The target is nucleoside 2-deoxyribosyltransferase from Mycobacteriaceae.

Target sequence: MLTHTNGAGAHPCRRHIYVASSWRNRLHRRVVHVLRAHGHDVYDFKHPNTSTDRGFRWEDVFLTHDNPADDDPSPPDLASAAEYLNALTHPAADLGFRRDFDAMLAADTFVLVLPCGRSAHLELGWAVGAGKRTAILLDDPCTPELMYKMVDQVATGLDDLLGWLAALPSCEVQR

Starting minibinder sequence: PTLAEIESMYDAVNAAADALGLSYDDFDTIADYLYDNGRLDISAEEVVDAIDEANEALGVNIGGDLTEEDKEAAKERLRQ

In silico complex, binder last:
């Protein structure tokens, strides 16, 4: 029960949260900042180590003859299967994958921030199977998805998400 | 900072970014700048003014194609 607490962030129960989302989502960084302000350790794939670390960018692994000045790190909408598989073998792709997957292994909690694509949903699905605590922060209007029933919480806003996190029992000291 | 303070700043950044047509990356960059500098009590018009400040401080190029006329037009739209 945290609806009237004046305390900013000094919660004794620090979680290790993996935020799964999209580069094409203005809500993602807001969620990261809110969760950190409430005392949580948050992995952000956009800045995996420091604020200057740009993370993995698809433009670094595709050979293109087109306009390379796109500041969007997202994958192209379409690529040939051969080009895609070749791109996955690039050392930058290996590094990007290892950074994210190590963070997934270390996290106790996953939050999917909609809207997002298939990669973030794969991360969340893995987390459910791995026994992690899982939540979806639902966009509004939303696209109905039956399989969202797999997660522990479908939150309708940041206040709902924060309330759910505060109620989780696994933050107790284990000695 | 509180949830309300962070949401208020992001509402202002959203409005400014819409008025300017900022990319997702530029949106995140200006928002992170304001957040990191504790500028949570800020209006959308003030966010537009802060872009040049952020560019100088960070050595980046938020809204690099925007002229001063574009920024003033955006502020006029925000005054509606």
């Amino acid at each position: 029960m945290l609806t009237h607490t004046n305390g900013a962030g000094a919660h004794p129960c620090r979680r290790h949260i993996y935020v799964a989302s999209s580069w094409r989502n203005r809500l993602h960084r807001r969620v990261v900042h809110v969760l950190r302000a409430h005392g949580h350790d948050v992995y952000d794939f956009k800045h995996p180590n420091t604020s200057t670390d740009r993370g993995f960018r698809w433009e670094d692994v595709f050979l293109t003859h087109d306009n390379p000045a796109d500041d969007d790190p997202s994958p192209p909408d379409l690529a040939s299967a051969a080009e895609y598989l070749n791109a996955l073998t690039h050392p930058a792709a290996d590094l990007g994958f290892r950074r994210d997957f190590d963070a997934m292994l270390a996290a106790d909690t996953f939050v999917l921030v909609l809207p997002c694509g298939r990669s973030a949903h794969l991360e969340l699905g893995w987390a459910v199977g791995a026994g992690k605590r899982t939540a979806i922060l639902l966009d509004d209007p939303c696209t109905p998805e039956l399989m969202y029933k797999m997660v522990d919480q479908v939150a309708t806003g940041l206040d709902d998400l924060l309330g759910w996190l505060a109620a989780l029992p696994s933050c107790e000291v284990q000695r | 900072p509180t949830l309300a303070e962070i949401e208020s700043m992001y509402d202002a950044v959203n409005a400014a970014a819409d008025a300017l047509g900022l990319s997702y990356d530029d949106f995140d960059t200006i928002a992170d700048y304001l957040y990191d500098n504790g500028r949570l009590d800020i209006s959308a018009e003030e966010v537009v003014d802060a872009i040049d400040e952020a560019n100088e401080a960070l050595g980046v190029n938020i809204g690099g194609d925007l002229t001063e006329e574009d920024k003033e037009a955006a502020k006029e739209r925000l005054r509606q």

All structures and binding effects described here are computed predictions, not measurements.

The binder's A17, on its first helix, only grazes the target's R26. What's the likely effect of A17→L? A large predicted loss in binding. The mutant cannot be placed on the target with any confidence, so there are no new contacts to read. Leucine may be too bulky for the space alanine occupies. The starting design remains the baseline.

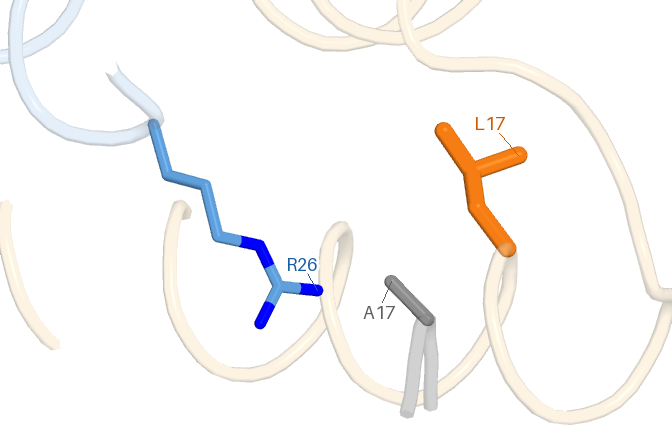
A17→L beside target R26, with the old side chain in gray, the new one in orange and the target residue in blue. The close-ups each come from a single predicted structure, whose polar contacts are dashed; only those that persist from model to model count as bonds in the text.

The binder's Y10 lies against target R29, R30 and H33, and hydrogen-bonds to that histidine. True or false: the Y10→E mutant binds less tightly than the baseline. True, and the predicted drop is large. Glutamate keeps the hydrogen bond and forms a salt bridge with R29, but no longer rests against H33. The binder also shifts, gaining some polar contacts while losing others, including the salt bridge from its D18 to target R26. A new charge pair seems a poor substitute for the ring.

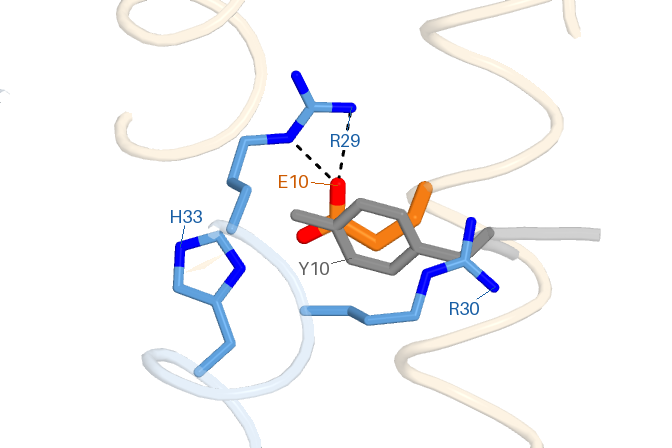
Y10→E with target R29, R30 and H33.

On the binder's second helix, F27 leans on target R26. Would F27→I hurt the binder's grip? Yes, it is expected to weaken binding. Isoleucine still reaches R26, and a salt bridge even appears between binder D25 and target R57. A flat ring probably fits against arginine better than a branched aliphatic side chain does.

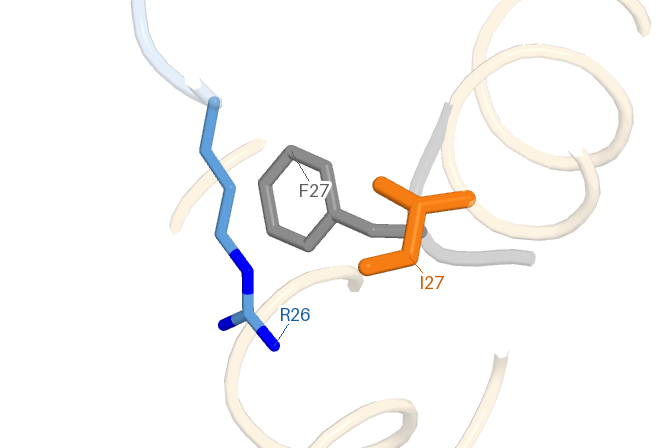
F27→I with target R26.

Would F27→Y, which adds a hydroxyl to that same ring beside target R26, count as affinity maturation? Yes, predicted affinity rises, and this mutant becomes the baseline. Tyrosine preserves the R26 contact, while elsewhere binder E7 gains a salt bridge to target R30. A ring with a polar edge may suit the arginine, though the model shows no hydrogen bond from the hydroxyl to the target.

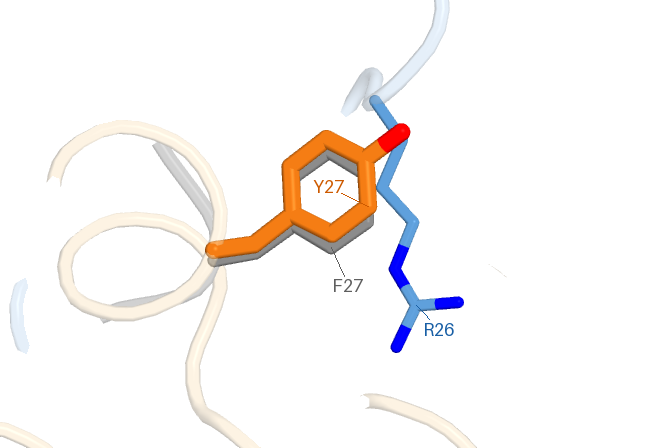
F27→Y with target R26.

The binder's I6 sits against H33 and V34 on a target helix. What should we expect from I6→V? Likely a large loss in binding. Valine, shorter by one carbon, touches V34 but not H33. It may fill this patch less completely, although that modest change in contacts hardly accounts for the size of the loss.

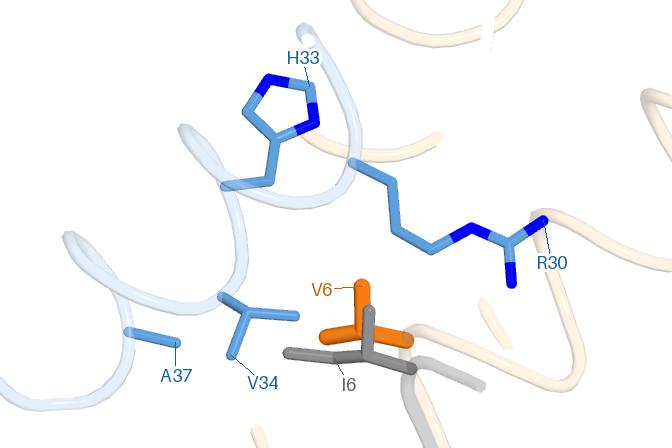
I6→V with target R30, H33, V34 and A37.

Near the start of the binder's first helix, L3 nestles among target V34, L158, D159 and L162. True or false: L3→M loosens binding relative to the baseline. True, according to the prediction. Methionine retains the hydrophobic neighbors but loses touch with D159. That lost contact, or the cost of ordering a more flexible chain with nothing gained in return, could be responsible.

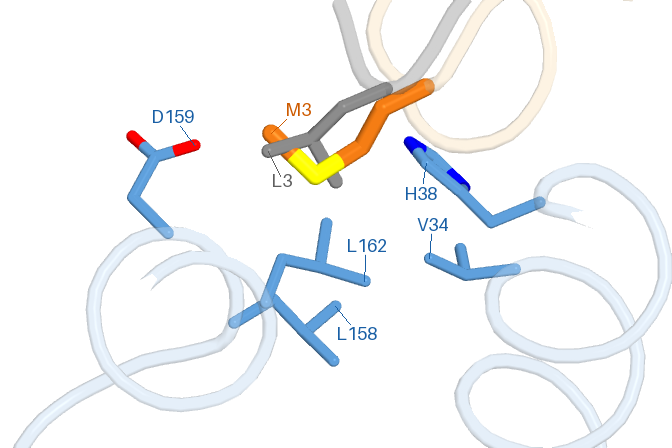
L3→M with target V34, H38, L158, D159 and L162.

The binder's E7, also on the first helix, forms a salt bridge with target R30. Would E7→N weaken the binder's hold? No, it is predicted to improve it, and N7 joins Y27 in the baseline. Asparagine makes a hydrogen bond to R30 in place of the salt bridge. Since binder D11 also pairs with that arginine, a neutral partner may serve better than another negative charge close by.

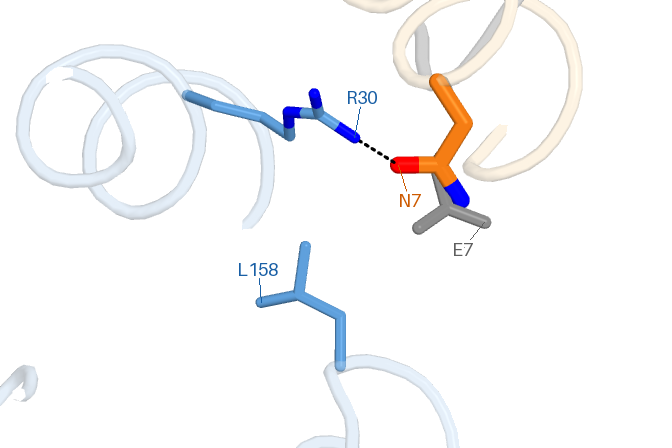
E7→N with target R30 and L158.

Would L3→K mature affinity, putting a charge where the binder's leucine meets target V34, L158, D159 and L162? No, computed affinity stays about flat, so L3 is retained. Lysine keeps V34, reaches target H38 and forms a salt bridge with D159, while giving up L158 and L162. Farther off, binder D32 switches its hydrogen bond from target H33 to H47. The gains appear to roughly offset the lost hydrophobic contact.

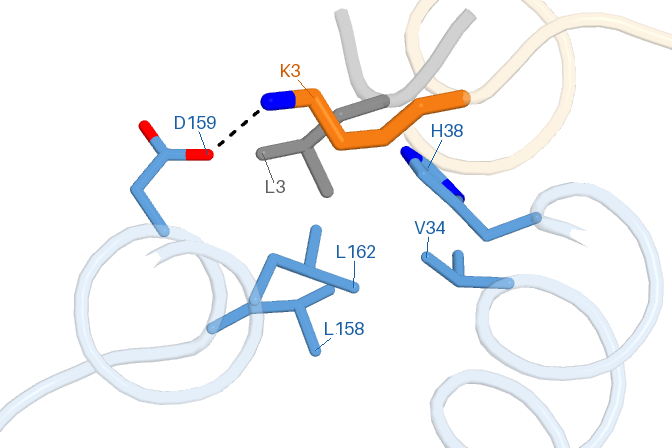
L3→K with target V34, H38, L158, D159 and L162.

Y24, on the binder's second helix, rests on R24 and R26 in a target loop. What is Y24→H likely to do? The prediction is no real change in binding, and the baseline stands. Histidine touches R24 alone, which suggests that this position's contact with R26 adds little.

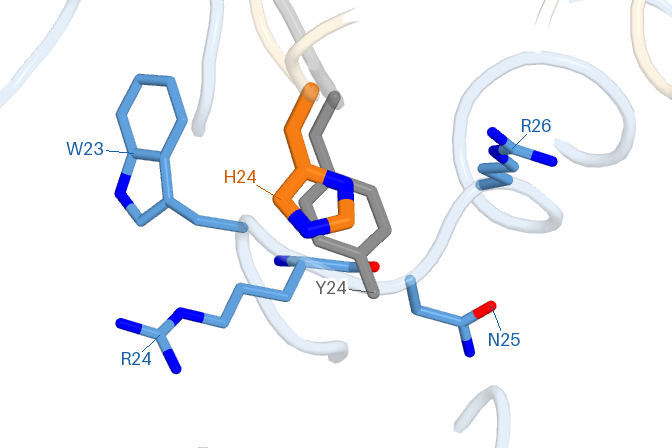
Y24→H with target W23, R24, N25 and R26.

The replacement Y24→V removes the binder's ring from beside target R24 and R26 altogether. True or false: this mutant binds less tightly than the baseline. False; modelled binding is roughly equal, and Y24 stays. Like histidine, valine keeps only the R24 contact, so an aromatic side chain seems optional here.

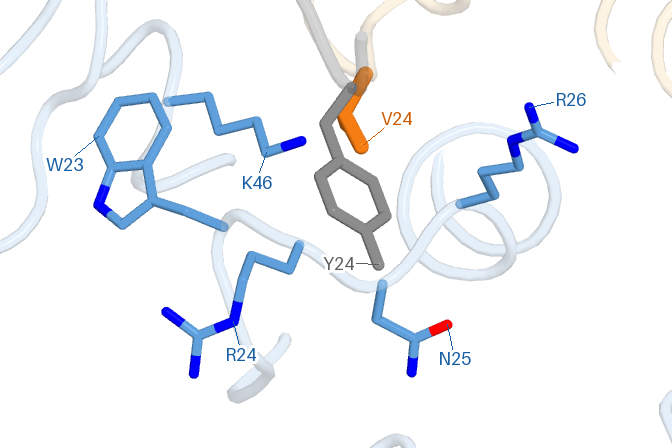
Y24→V with target W23, R24, N25, R26 and K46.

In the current baseline, binder Y10 presses against target R30 and H33 and hydrogen-bonds to the latter. Would Y10→W cost the binder some grip? Yes, binding is predicted to weaken. Tryptophan keeps those interactions and adds contact with target R29, so the contacts alone don't explain the result. Perhaps the larger ring sits less comfortably against the target helix.

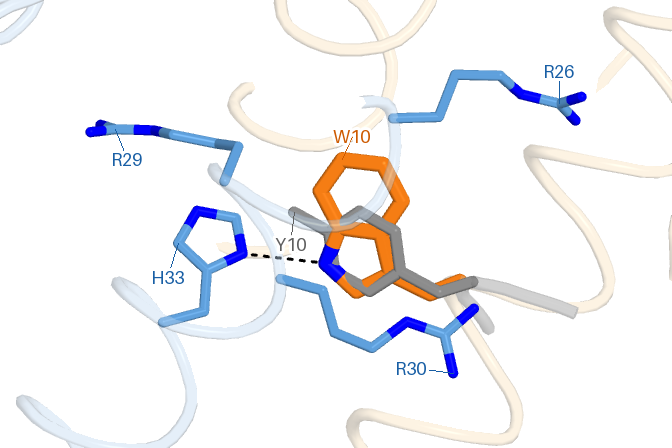
Y10→W with target R26, R29, R30 and H33.

L22, in the loop between the binder's first two helices, makes only glancing contact with target R26. Is L22→I an affinity-maturing replacement? No, predicted affinity is essentially level, and the replacement is not kept. Isoleucine is just as peripheral, which probably leaves it little chance to affect the interface.

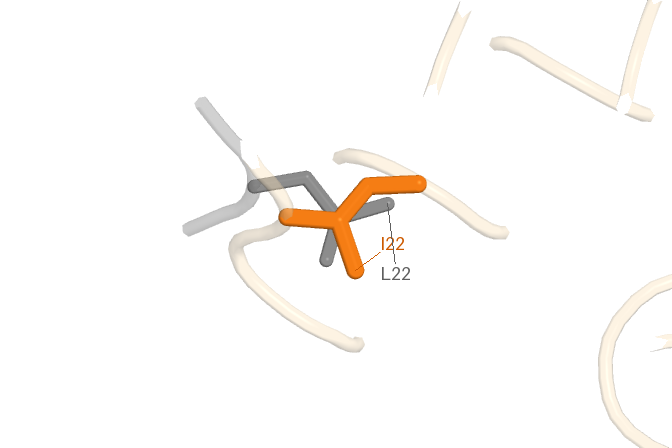
L22→I, with no target residue near enough to be drawn.

The binder's Y27 lies against target R26. What's the likely effect of Y27→N? A predicted loss in binding. Asparagine still touches R26, and binder N14 gains contact with that arginine, including a backbone hydrogen bond. Taken with the earlier isoleucine mutant, this suggests that position 27 benefits from a broad aromatic face, which polarity alone cannot replace.

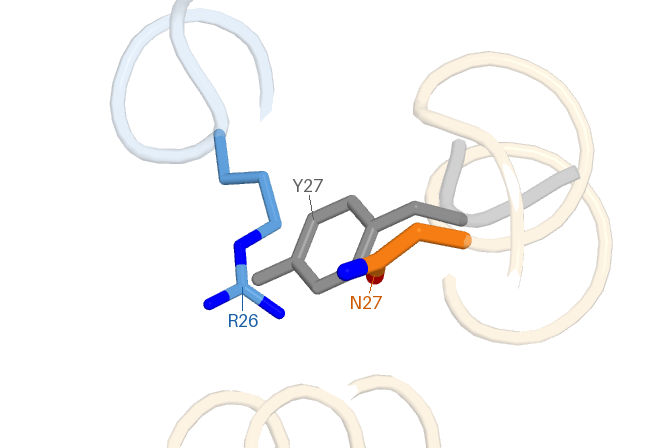
Y27→N with target R26.

On the binder's second helix, D25 sits close to another negative charge, target D71. True or false: D25→H leaves binding weaker than the baseline's. False; it is expected to be about the same, and D25 remains. Histidine removes the like-charge pairing and settles against D71. The repulsion may have been mild to begin with, perhaps screened by water.

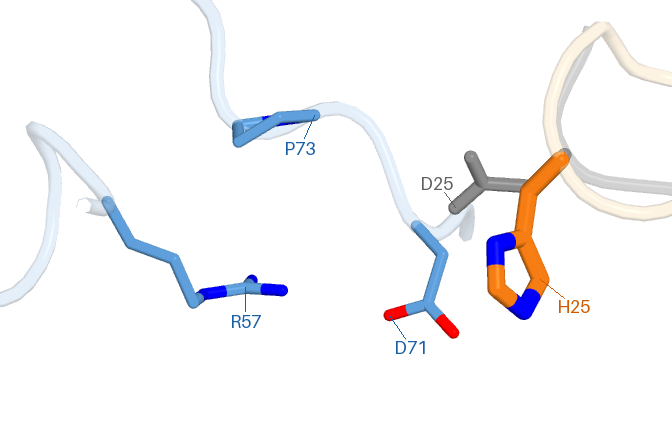
D25→H with target R57, D71 and P73.

Would Y10→I hurt the grip, replacing the binder's tyrosine that touches target R30 and H33 and hydrogen-bonds to H33? Yes, predicted binding falls sharply. Isoleucine holds on to R30 but loses H33 entirely, and the hydrogen bond from binder N7 to R30 disappears too. It probably lacks the reach to span both target residues, and it has no polar group to offer the histidine.

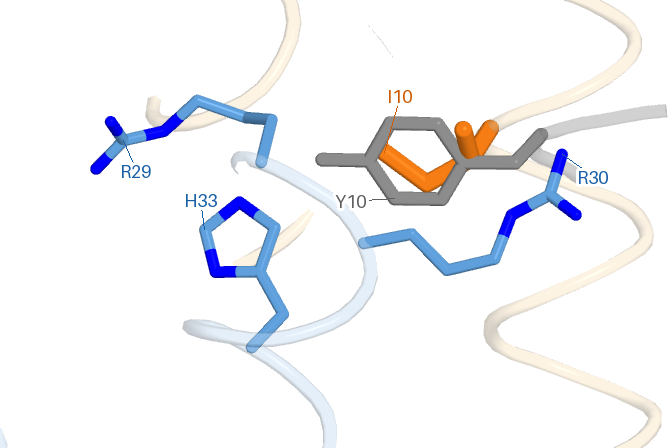
Y10→I with target R29, R30 and H33.

The best design overall is E7→N/F27→Y, which has a confidently modelled interface and is predicted to bind far better than the starting design.

Final sequence: PTLAEINSMYDAVNAAADALGLSYDDYDTIADYLYDNGRLDISAEEVVDAIDEANEALGVNIGGDLTEEDKEAAKERLRQ

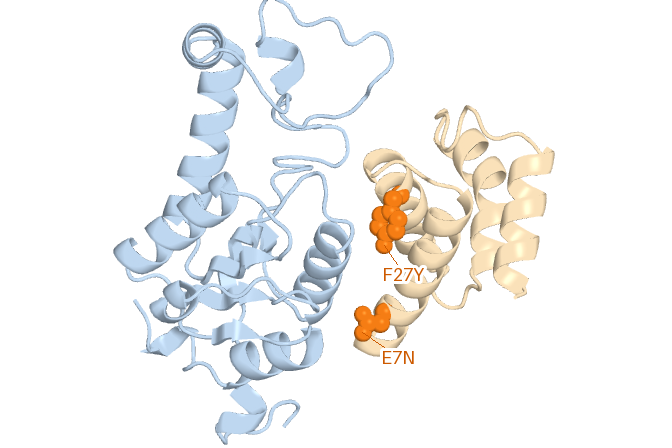
The whole final complex, with the target in pale blue, the binder in pale orange and the E7→N/F27→Y side chains as orange spheres.

So what does this target want from a binder? The predictions favor a close fit along the target helix bearing R29, R30, H33 and V34. Binder position 10 does best with tyrosine, which both lies against H33 and hydrogen-bonds to it. Position 6 strongly prefers isoleucine to valine, although I6 no longer touches H33 in the final model, so that contact is unlikely to be the whole reason. Position 3 suits leucine against target V34, L158 and L162, with lysine an even trade that pairs with target D159. At position 7, neutral asparagine is favored over glutamate as a partner for R30.

Against target R26, the predictions favor an aromatic ring at binder position 27, with tyrosine ahead of phenylalanine. Around these contacts, binder D11, D18, D28 and D32 form modelled salt bridges with target R30, R26, K46 and R29, respectively, though none is tested by replacement. Binder positions 22, 24 and 25 tolerate the replacements tried without gaining from them.

For predicted binding, the binder changes to avoid are enlarging A17 to leucine, shortening I6, putting methionine at position 3, removing the ring at position 27, and exchanging Y10 for glutamate, isoleucine or even tryptophan.